# Designing a minibinder for a plant transcription-repair-coupling factor domain

A histidine stands out at this site, a polar ring beside a broad patch of methionine, leucine and isoleucine side chains. It belongs to the target, a transcription-repair-coupling factor C-terminal domain-containing protein from Mesangiospermae.

Target sequence: MVDQFRLKPIPYKDVQLDINISPHLSSEYISYLENPVELLNEAAQAAEQDIWNLMQFTEDLRRQYGKEPRDMELLLKKLYVRRMAADLGISRIYPSGKMIIMKTNMSRKVFRLMEETMASETHRNSLSFTGKEIKSLVGISKKTYIWERRE

Starting minibinder, 69 residues: MSKKEKKKFILFEIFLHLLNGDDDVTDEDLETLVKMVEEDKSSEEIADYFRKNGKIGSLDLLFIFFKIS

Predicted complex (target, then binder):
């Protein structure tokens, strides 16, 4: 029996994050890091393991190098989004027009309960459910993803 | 709804906030949010706090949320 209030996790590698951003660390920041290739590999491995390892990596990064710059922040956000999607049972995230589409294993009953309990009126007013997908307007203000940067 | 179920929906809401890119939440705001949930503060009380004190980054909000549970 599928638990009505459980979001069934999926493997991290199975999450399809179709956000067309490849965060690039600046040469200035890279020269500040002791071993940037090893650091990036550690971040990716931490995200693949679980949310706790990714959080520990972030904490260690900030302890050693301070608050990360925007490009590193975007890289971390992409890792966290993919990690959280796996934990929440979201198998694909992609933009479509003014919306973000999330392929979900959530039932309609769970979606309606979630919608009713959301603290944000903006979220309550911006979500719809189509049986396998949650559609979210990209903010009621206007929007682009903050990490949709093209170089 | 149990407290644990509510926490999962809060987690999903933080996830949505991160995706939508509207993200000015501070570490202090994340910590306060988690405390408010664990103290059984109402949704309105939590929303009022963030309205008055500005927003934190969703990444930082998520970070503290997991570390406190």
């Amino acid at each position: 029996m599928v638990d009505q209030f459980r979001l069934k996790p999926i493997p991290y590698k199975d999450v399809q994050l179709d956000i067309n951003i490849s965060p690039h660390l600046s040469s200035e920041y890279i020269s500040y890091l002791e071993n940037p290739v090893e650091l990036l590999n550690e971040a990716a491995q931490a995200a693949e393991q679980d949310i706790w390892n990714l959080m520990q990596f972030t904490e260690d990064l900030r302890r050693q190098y301070g608050k990360e710059p925007r490009d590193m922040e975007l890289l971390l956000k992409k890792l966290y989004v993919r990690r959280m999607a796996a934990d929440l049972g979201i198998s694909r995230i992609y933009p479509s027009g003014k919306m973000i589409i999330m392929k979900t294993n959530m039932s309609r009953k769970v979606f309606r309960l979630m919608e009713e309990t959301m603290a944000s009126e903006t979220h309550r007013n911006s979500l719809s459910f189509t049986g396998k997908e949650i559609k979210s307007l990209v903010g009621i203000s206007k929007k682009t993803y903050i990490w949709e940067r093209r170089e | 709804m149990s407290k644990k179920e509510k926490k999962k929906f809060i987690l999903f809401e933080i996830f949505l906030h991160l995706l939508n890119g509207d993200d000015d939440v501070t570490d202090e705001d994340l910590e306060t949010l988690v405390k408010m949930v664990e103290e059984d503060k109402s949704s309105e009380e939590i929303a009022d706090y963030f309205r008055k004190n500005g927003k934190i980054g969703s990444l930082d909000l998520l970070f503290i949320f997991f570390k406190i549970s």

All structures and binding outcomes here come from a model's predictions, and none is measured in the lab.

The binder's first helix lies across the hydrophobic patch and reaches that histidine, His123. Its second helix meets target Met55, Glu59 and Tyr80. Each candidate makes one change to the parent sequence, meaning the best binder so far.

## Candidate 1: p.Phe12Tyr

With p.Phe12Tyr, the design is about as likely to bind as before, by the model. This first-helix ring keeps its contacts with target Leu88, Ile90, Met106, Met114 and Ile134, and adds Leu7. The hydroxyl seems tolerated without being useful, and phenylalanine stays.

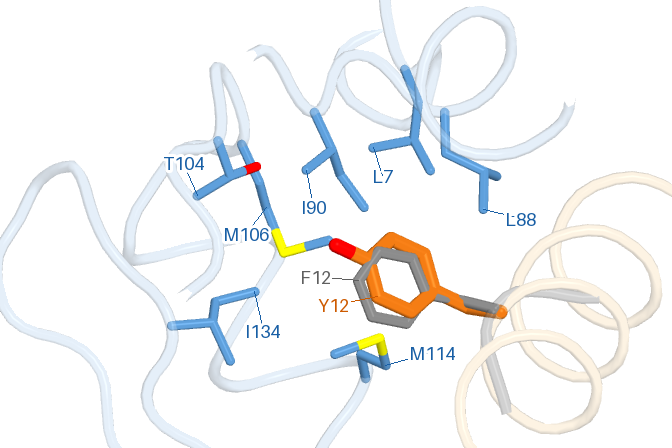
The p.Phe12Tyr change, with the old side chain gray, the new one orange and target residues including Leu88, Ile90 and Met114 blue. Only one of the repeated predictions is pictured each time, with dashes for its possible hydrogen bonds; the text goes by what most predictions agree on, which may be fewer bonds.

## Candidate 2: p.Glu5Met

The change p.Glu5Met leaves the predicted chance of binding essentially level. Early in the first helix, glutamate rests against target Phe5, while methionine touches both Phe5 and Arg6. Extra hydrophobic surface here apparently offers little, and it is not kept.

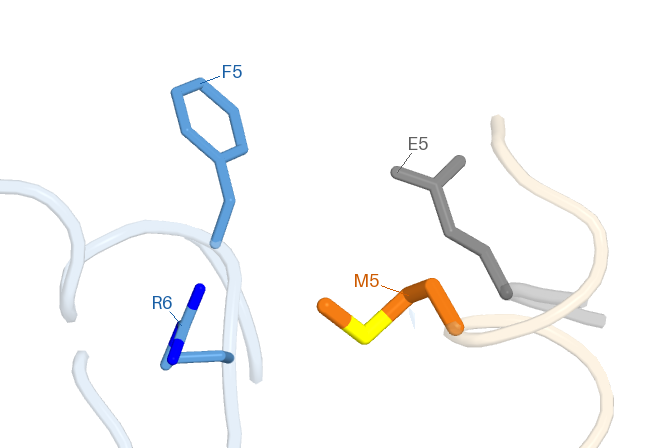
The p.Glu5Met change beside target Phe5 and Arg6.

## Candidate 3: p.Glu13Asp

By the model, p.Glu13Asp makes the design less likely to bind. Both acids hydrogen bond from the first helix to target His123 and the backbone of Ala119 and Ser120, though packing shifts from His123 to Ser120. The shorter side chain may make those bonds with poorer geometry, but the contacts alone do not settle it. Glutamate stays.

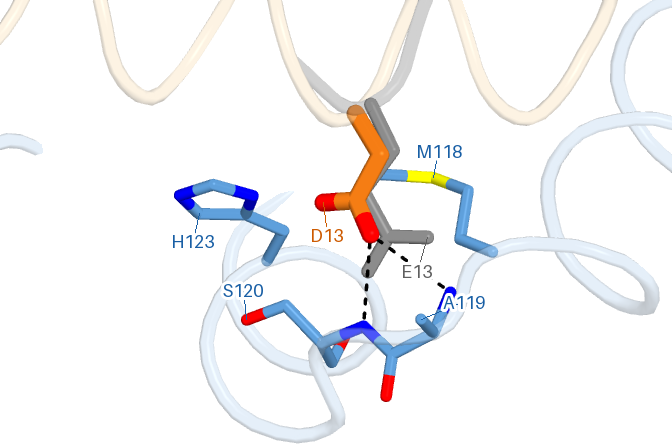
Target Met118, Ala119, Ser120 and His123 around p.Glu13Asp.

## Candidate 4: p.Phe63Tyr

After p.Phe63Tyr, the model finds binding about equally likely. The second-helix ring still lies on target Met55, and its packing against Glu59 becomes a hydrogen bond. Elsewhere, binder Asp23 loses its salt bridge to target Lys77. These effects may cancel, and the parent sequence stands.

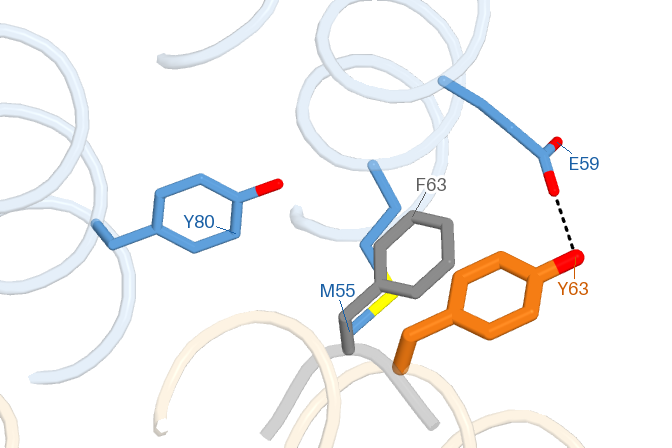
The p.Phe63Tyr change with target Met55, Glu59 and Tyr80.

## Candidate 5: p.Lys67His

A binder carrying p.Lys67His is no more or less likely to bind, by the model. The second helix trades a salt bridge with target Glu59 for a hydrogen bond, and binder Leu19 loses touch with target Val81. A full positive charge seems optional here, but lysine stays.

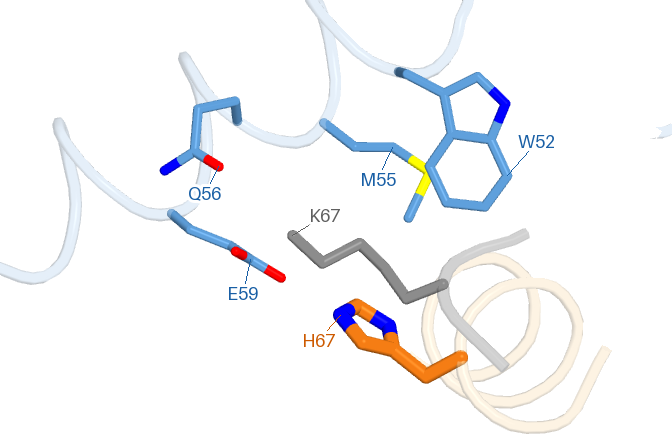
The p.Lys67His change near target Trp52, Met55 and Glu59.

## Candidate 6: p.Phe9Leu

The predicted likelihood of binding holds steady with p.Phe9Leu. In the first helix, phenylalanine covers target Val110, Leu113 and Met114, whereas leucine meets Met114, Thr117 and Met118. One set of largely hydrophobic contacts appears to substitute for another, and the change is dropped.

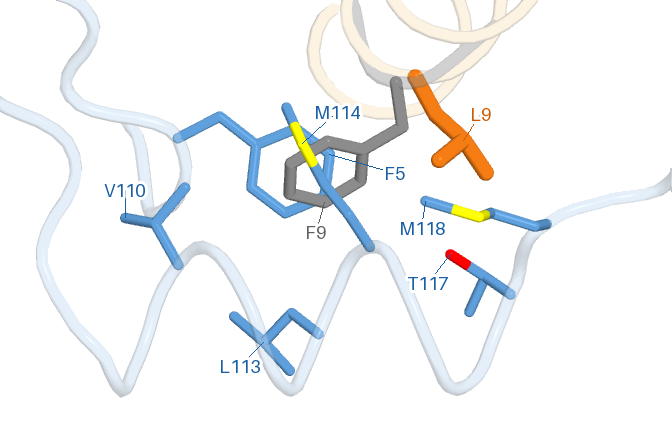
Target Val110, Leu113, Met114, Thr117 and Met118 around p.Phe9Leu.

## Candidate 7: p.Leu16Lys

With p.Leu16Lys, the design is less likely to bind, by the model. The first-helix leucine nestles against target Met102, His123 and Leu127, while the lysine cannot be placed with confidence. Putting a charge among mostly nonpolar neighbours is a plausible cost. Leucine stays.

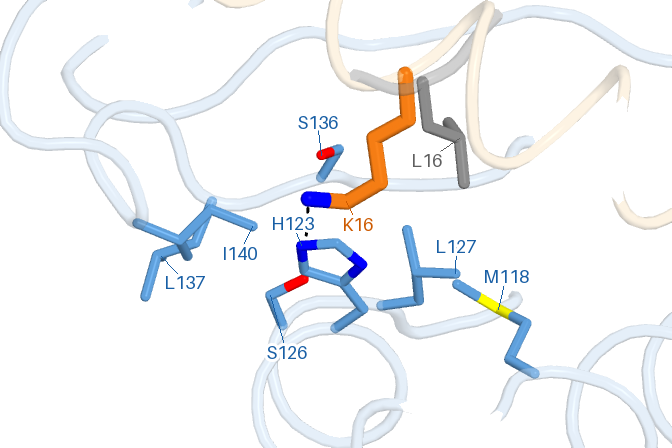
The p.Leu16Lys change with target Met118, His123 and Leu127.

## Candidate 8: p.Asp60Tyr

The model rates p.Asp60Tyr about as likely to bind as the parent sequence, which is retained. The second-helix aspartate pairs with target Arg62, while tyrosine finds no lasting partner. Binder Glu13 also loses its contacts with target His123, so neither interaction looks essential in this setting.

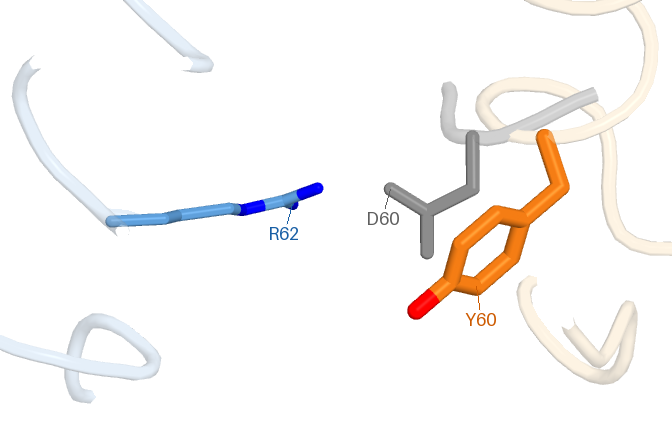
The p.Asp60Tyr change beside target Arg62.

## Candidate 9: p.Leu59Val

Making p.Leu59Val has little effect on the modelled chance of binding. Either second-helix side chain reaches target Tyr80, suggesting that a smaller hydrophobic group suffices. Binder Arg51 gains a hydrogen bond to the target's Ala119 backbone, while binder Glu13 again lets go of target His123. Leucine is retained.

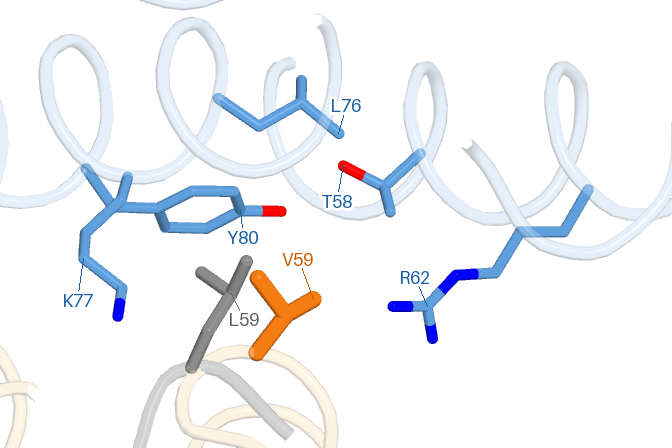
The p.Leu59Val change near target Lys77 and Tyr80.

## Candidate 10: p.His17Tyr

With p.His17Tyr, the design is far more likely to bind, by the model. The binder's first-helix histidine only grazes target His123, but tyrosine packs against it. The larger ring probably covers the target's imidazole better, and the gain comes although binder Leu19 loses contact with target Val81. This becomes the parent sequence.

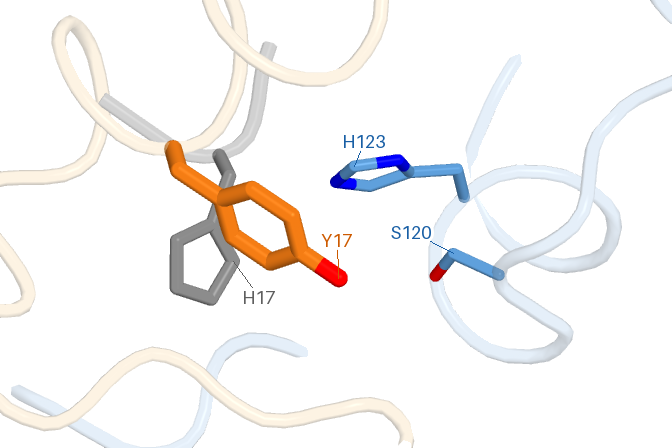
The p.His17Tyr change beside target Ser120 and His123.

## Candidate 11: p.Glu13Tyr

The change p.Glu13Tyr makes predicted binding far less likely. Tyrosine hydrogen bonds to the backbone of target Met114 but gives up glutamate's bonds to Ala119, Ser120 and His123. Binder Leu16 and Tyr17 also come away from target His123. The bulky ring seems both to remove a polar anchor and to disturb its neighbours, so it is rejected.

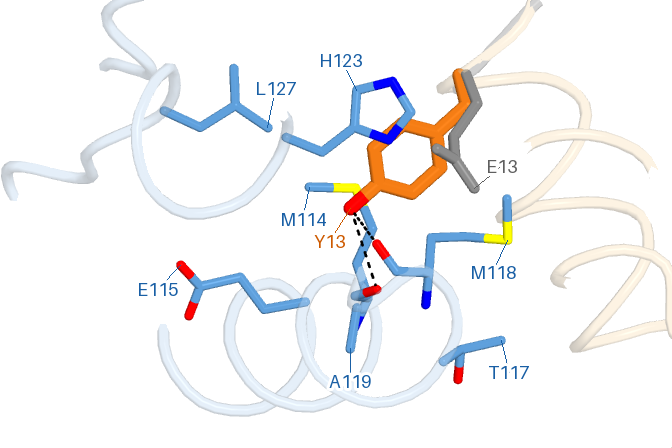
Target Met114, Met118, Ala119 and His123 around p.Glu13Tyr.

## Candidate 12: p.Tyr17Asn

According to the model, p.Tyr17Asn leaves the design less likely to bind. Asparagine hydrogen bonds to target His123 instead of packing against it, and binder Leu18 loses contact with target Met84. Broad ring contact appears to be worth more here than a hydrogen bond. Tyrosine stays.

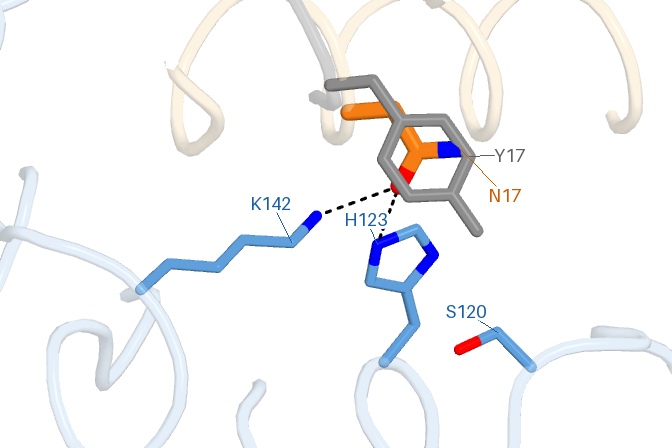
The p.Tyr17Asn change with target Ser120, His123 and Lys142.

## Candidate 13: p.Leu19Phe

A binder with p.Leu19Phe is less likely to bind, by the model. In the parent sequence, this first-helix leucine touches target Ile93 and Trp147, and its backbone hydrogen bonds to Trp147. Phenylalanine adds target Val81 and Met102 but loses that bond, while binder Leu18 leaves target Met84. The ring may be too large to seat well, and leucine stays.

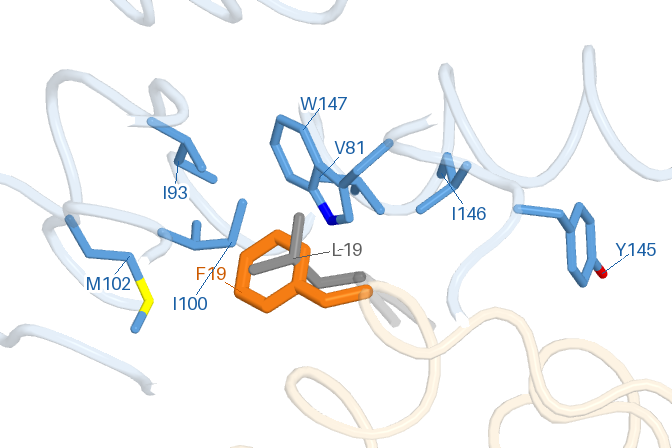
Target Val81, Ile93, Met102 and Trp147 around p.Leu19Phe.

## Candidate 14: p.Gly21Trp

Introducing p.Gly21Trp lowers the predicted likelihood of binding. This loop glycine hardly reaches target Lys77 and Trp147, whereas tryptophan contacts both, along with Leu74, Val81, Ile146 and others. The added contacts do not explain the decline; perhaps the loop needs glycine's backbone freedom. The change is discarded.

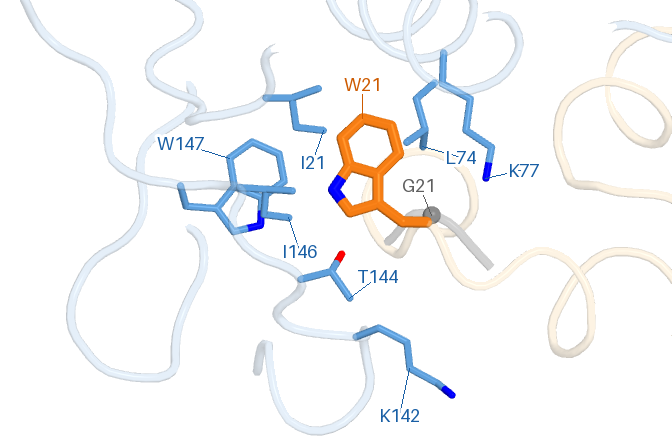
The p.Gly21Trp change among target Leu74, Lys77, Ile146 and Trp147.

## Candidate 15: p.Leu19Ile

For p.Leu19Ile, binding is about as likely as before, by the model. Isoleucine exchanges target Ile93 for Val81 and Ile100, while keeping both the packing and the backbone hydrogen bond with Trp147. Unlike phenylalanine, a side chain of leucine's size seems to fit. The parent sequence is unchanged.

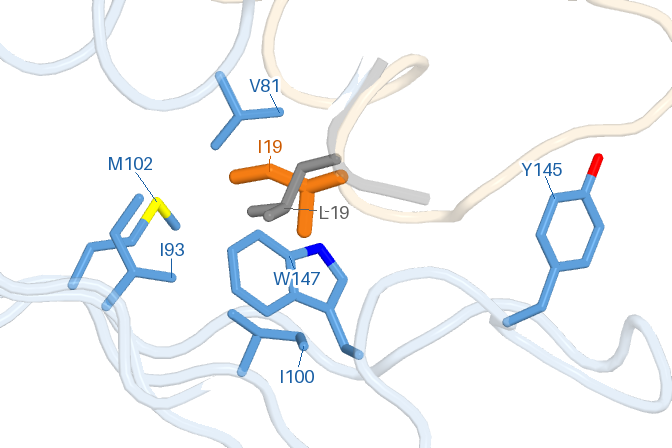
Target Val81, Ile93, Ile100 and Trp147 around p.Leu19Ile.

## Candidate 16: p.Leu16Thr

The model finds p.Leu16Thr far less likely to bind. Where leucine fills the space by target Met102, His123 and Leu127, threonine merely brushes Met102. Binder Glu13 also loses its hydrogen bonds to target Ala119, Ser120 and His123. A short polar residue probably underfills the pocket and loosens the nearby anchor. Leucine stays.

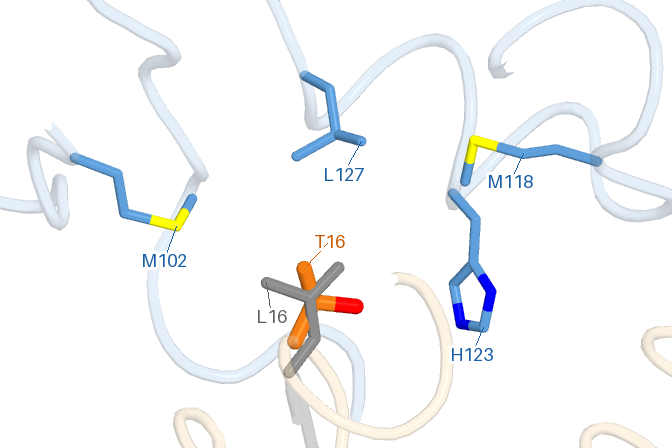
The p.Leu16Thr change with target Met102, Met118, His123 and Leu127.

## Candidate 17: p.Phe66Leu

After p.Phe66Leu, the design is more likely to bind, by the model. In the second helix, leucine keeps phenylalanine's contacts with target Ile51 and Met55 but drops Trp52. Binder Lys67 now reaches target Met55, and binder Phe9 reaches target Leu7. The smaller side chain may let the helix settle more comfortably, and the change is carried forward.

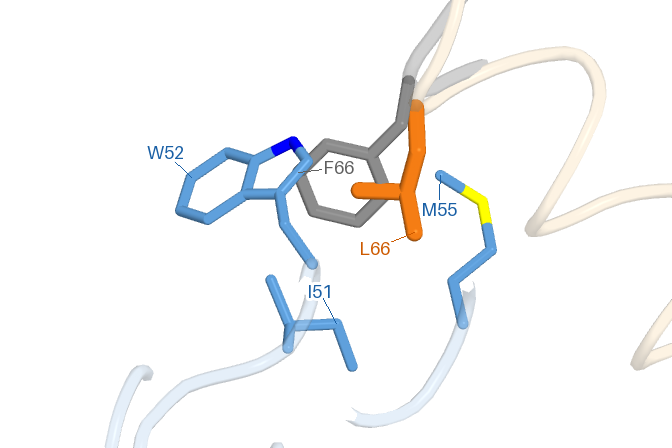
The p.Phe66Leu change beside target Ile51, Trp52 and Met55.

## The resulting design

The best design combines p.His17Tyr and p.Phe66Leu. By the model, it is far more likely to bind than the starting binder, and its interface is predicted with confidence.

Final sequence: MSKKEKKKFILFEIFLYLLNGDDDVTDEDLETLVKMVEEDKSSEEIADYFRKNGKIGSLDLLFIFLKIS

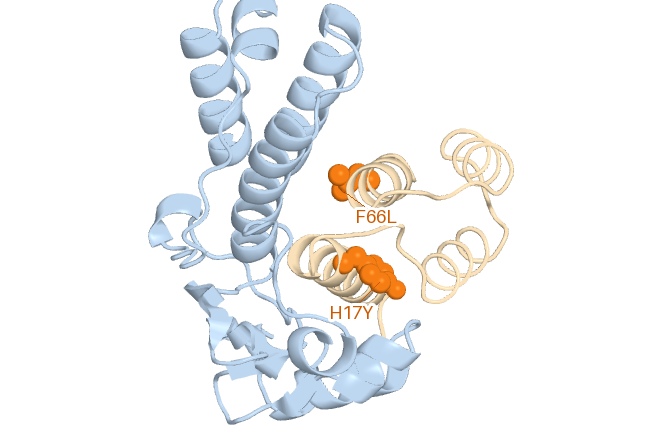
The final complex, with the target pale blue, the binder pale orange and the side chains from p.His17Tyr and p.Phe66Leu as orange spheres.

## What this target wants from a binder

The predictions favor a first helix that surrounds target His123 with three binder residues. Glu13 supplies an acid long enough to bond well with the target backbone at Ala119 and Ser120, Leu16 supplies hydrophobic filling, and Tyr17 supplies a broad aromatic face. Binder Phe12 and Phe15 cover the neighbouring hydrophobic patch, although position 15 is untested. Position 19 suits leucine or isoleucine, with its backbone bonded to target Trp147.

On the second helix, the predictions favor leucine over phenylalanine at position 66. Binder positions 5, 9, 12, 59, 60, 63 and 67 each tolerate the one alternative tried.

The model argues against shortening Glu13 or making it aromatic, putting charged or small polar residues at 16, using asparagine at 17, and adding large rings at 19 or 21. Across these candidates, a side chain's fit appears to matter more for predicted binding than how much of the target it touches.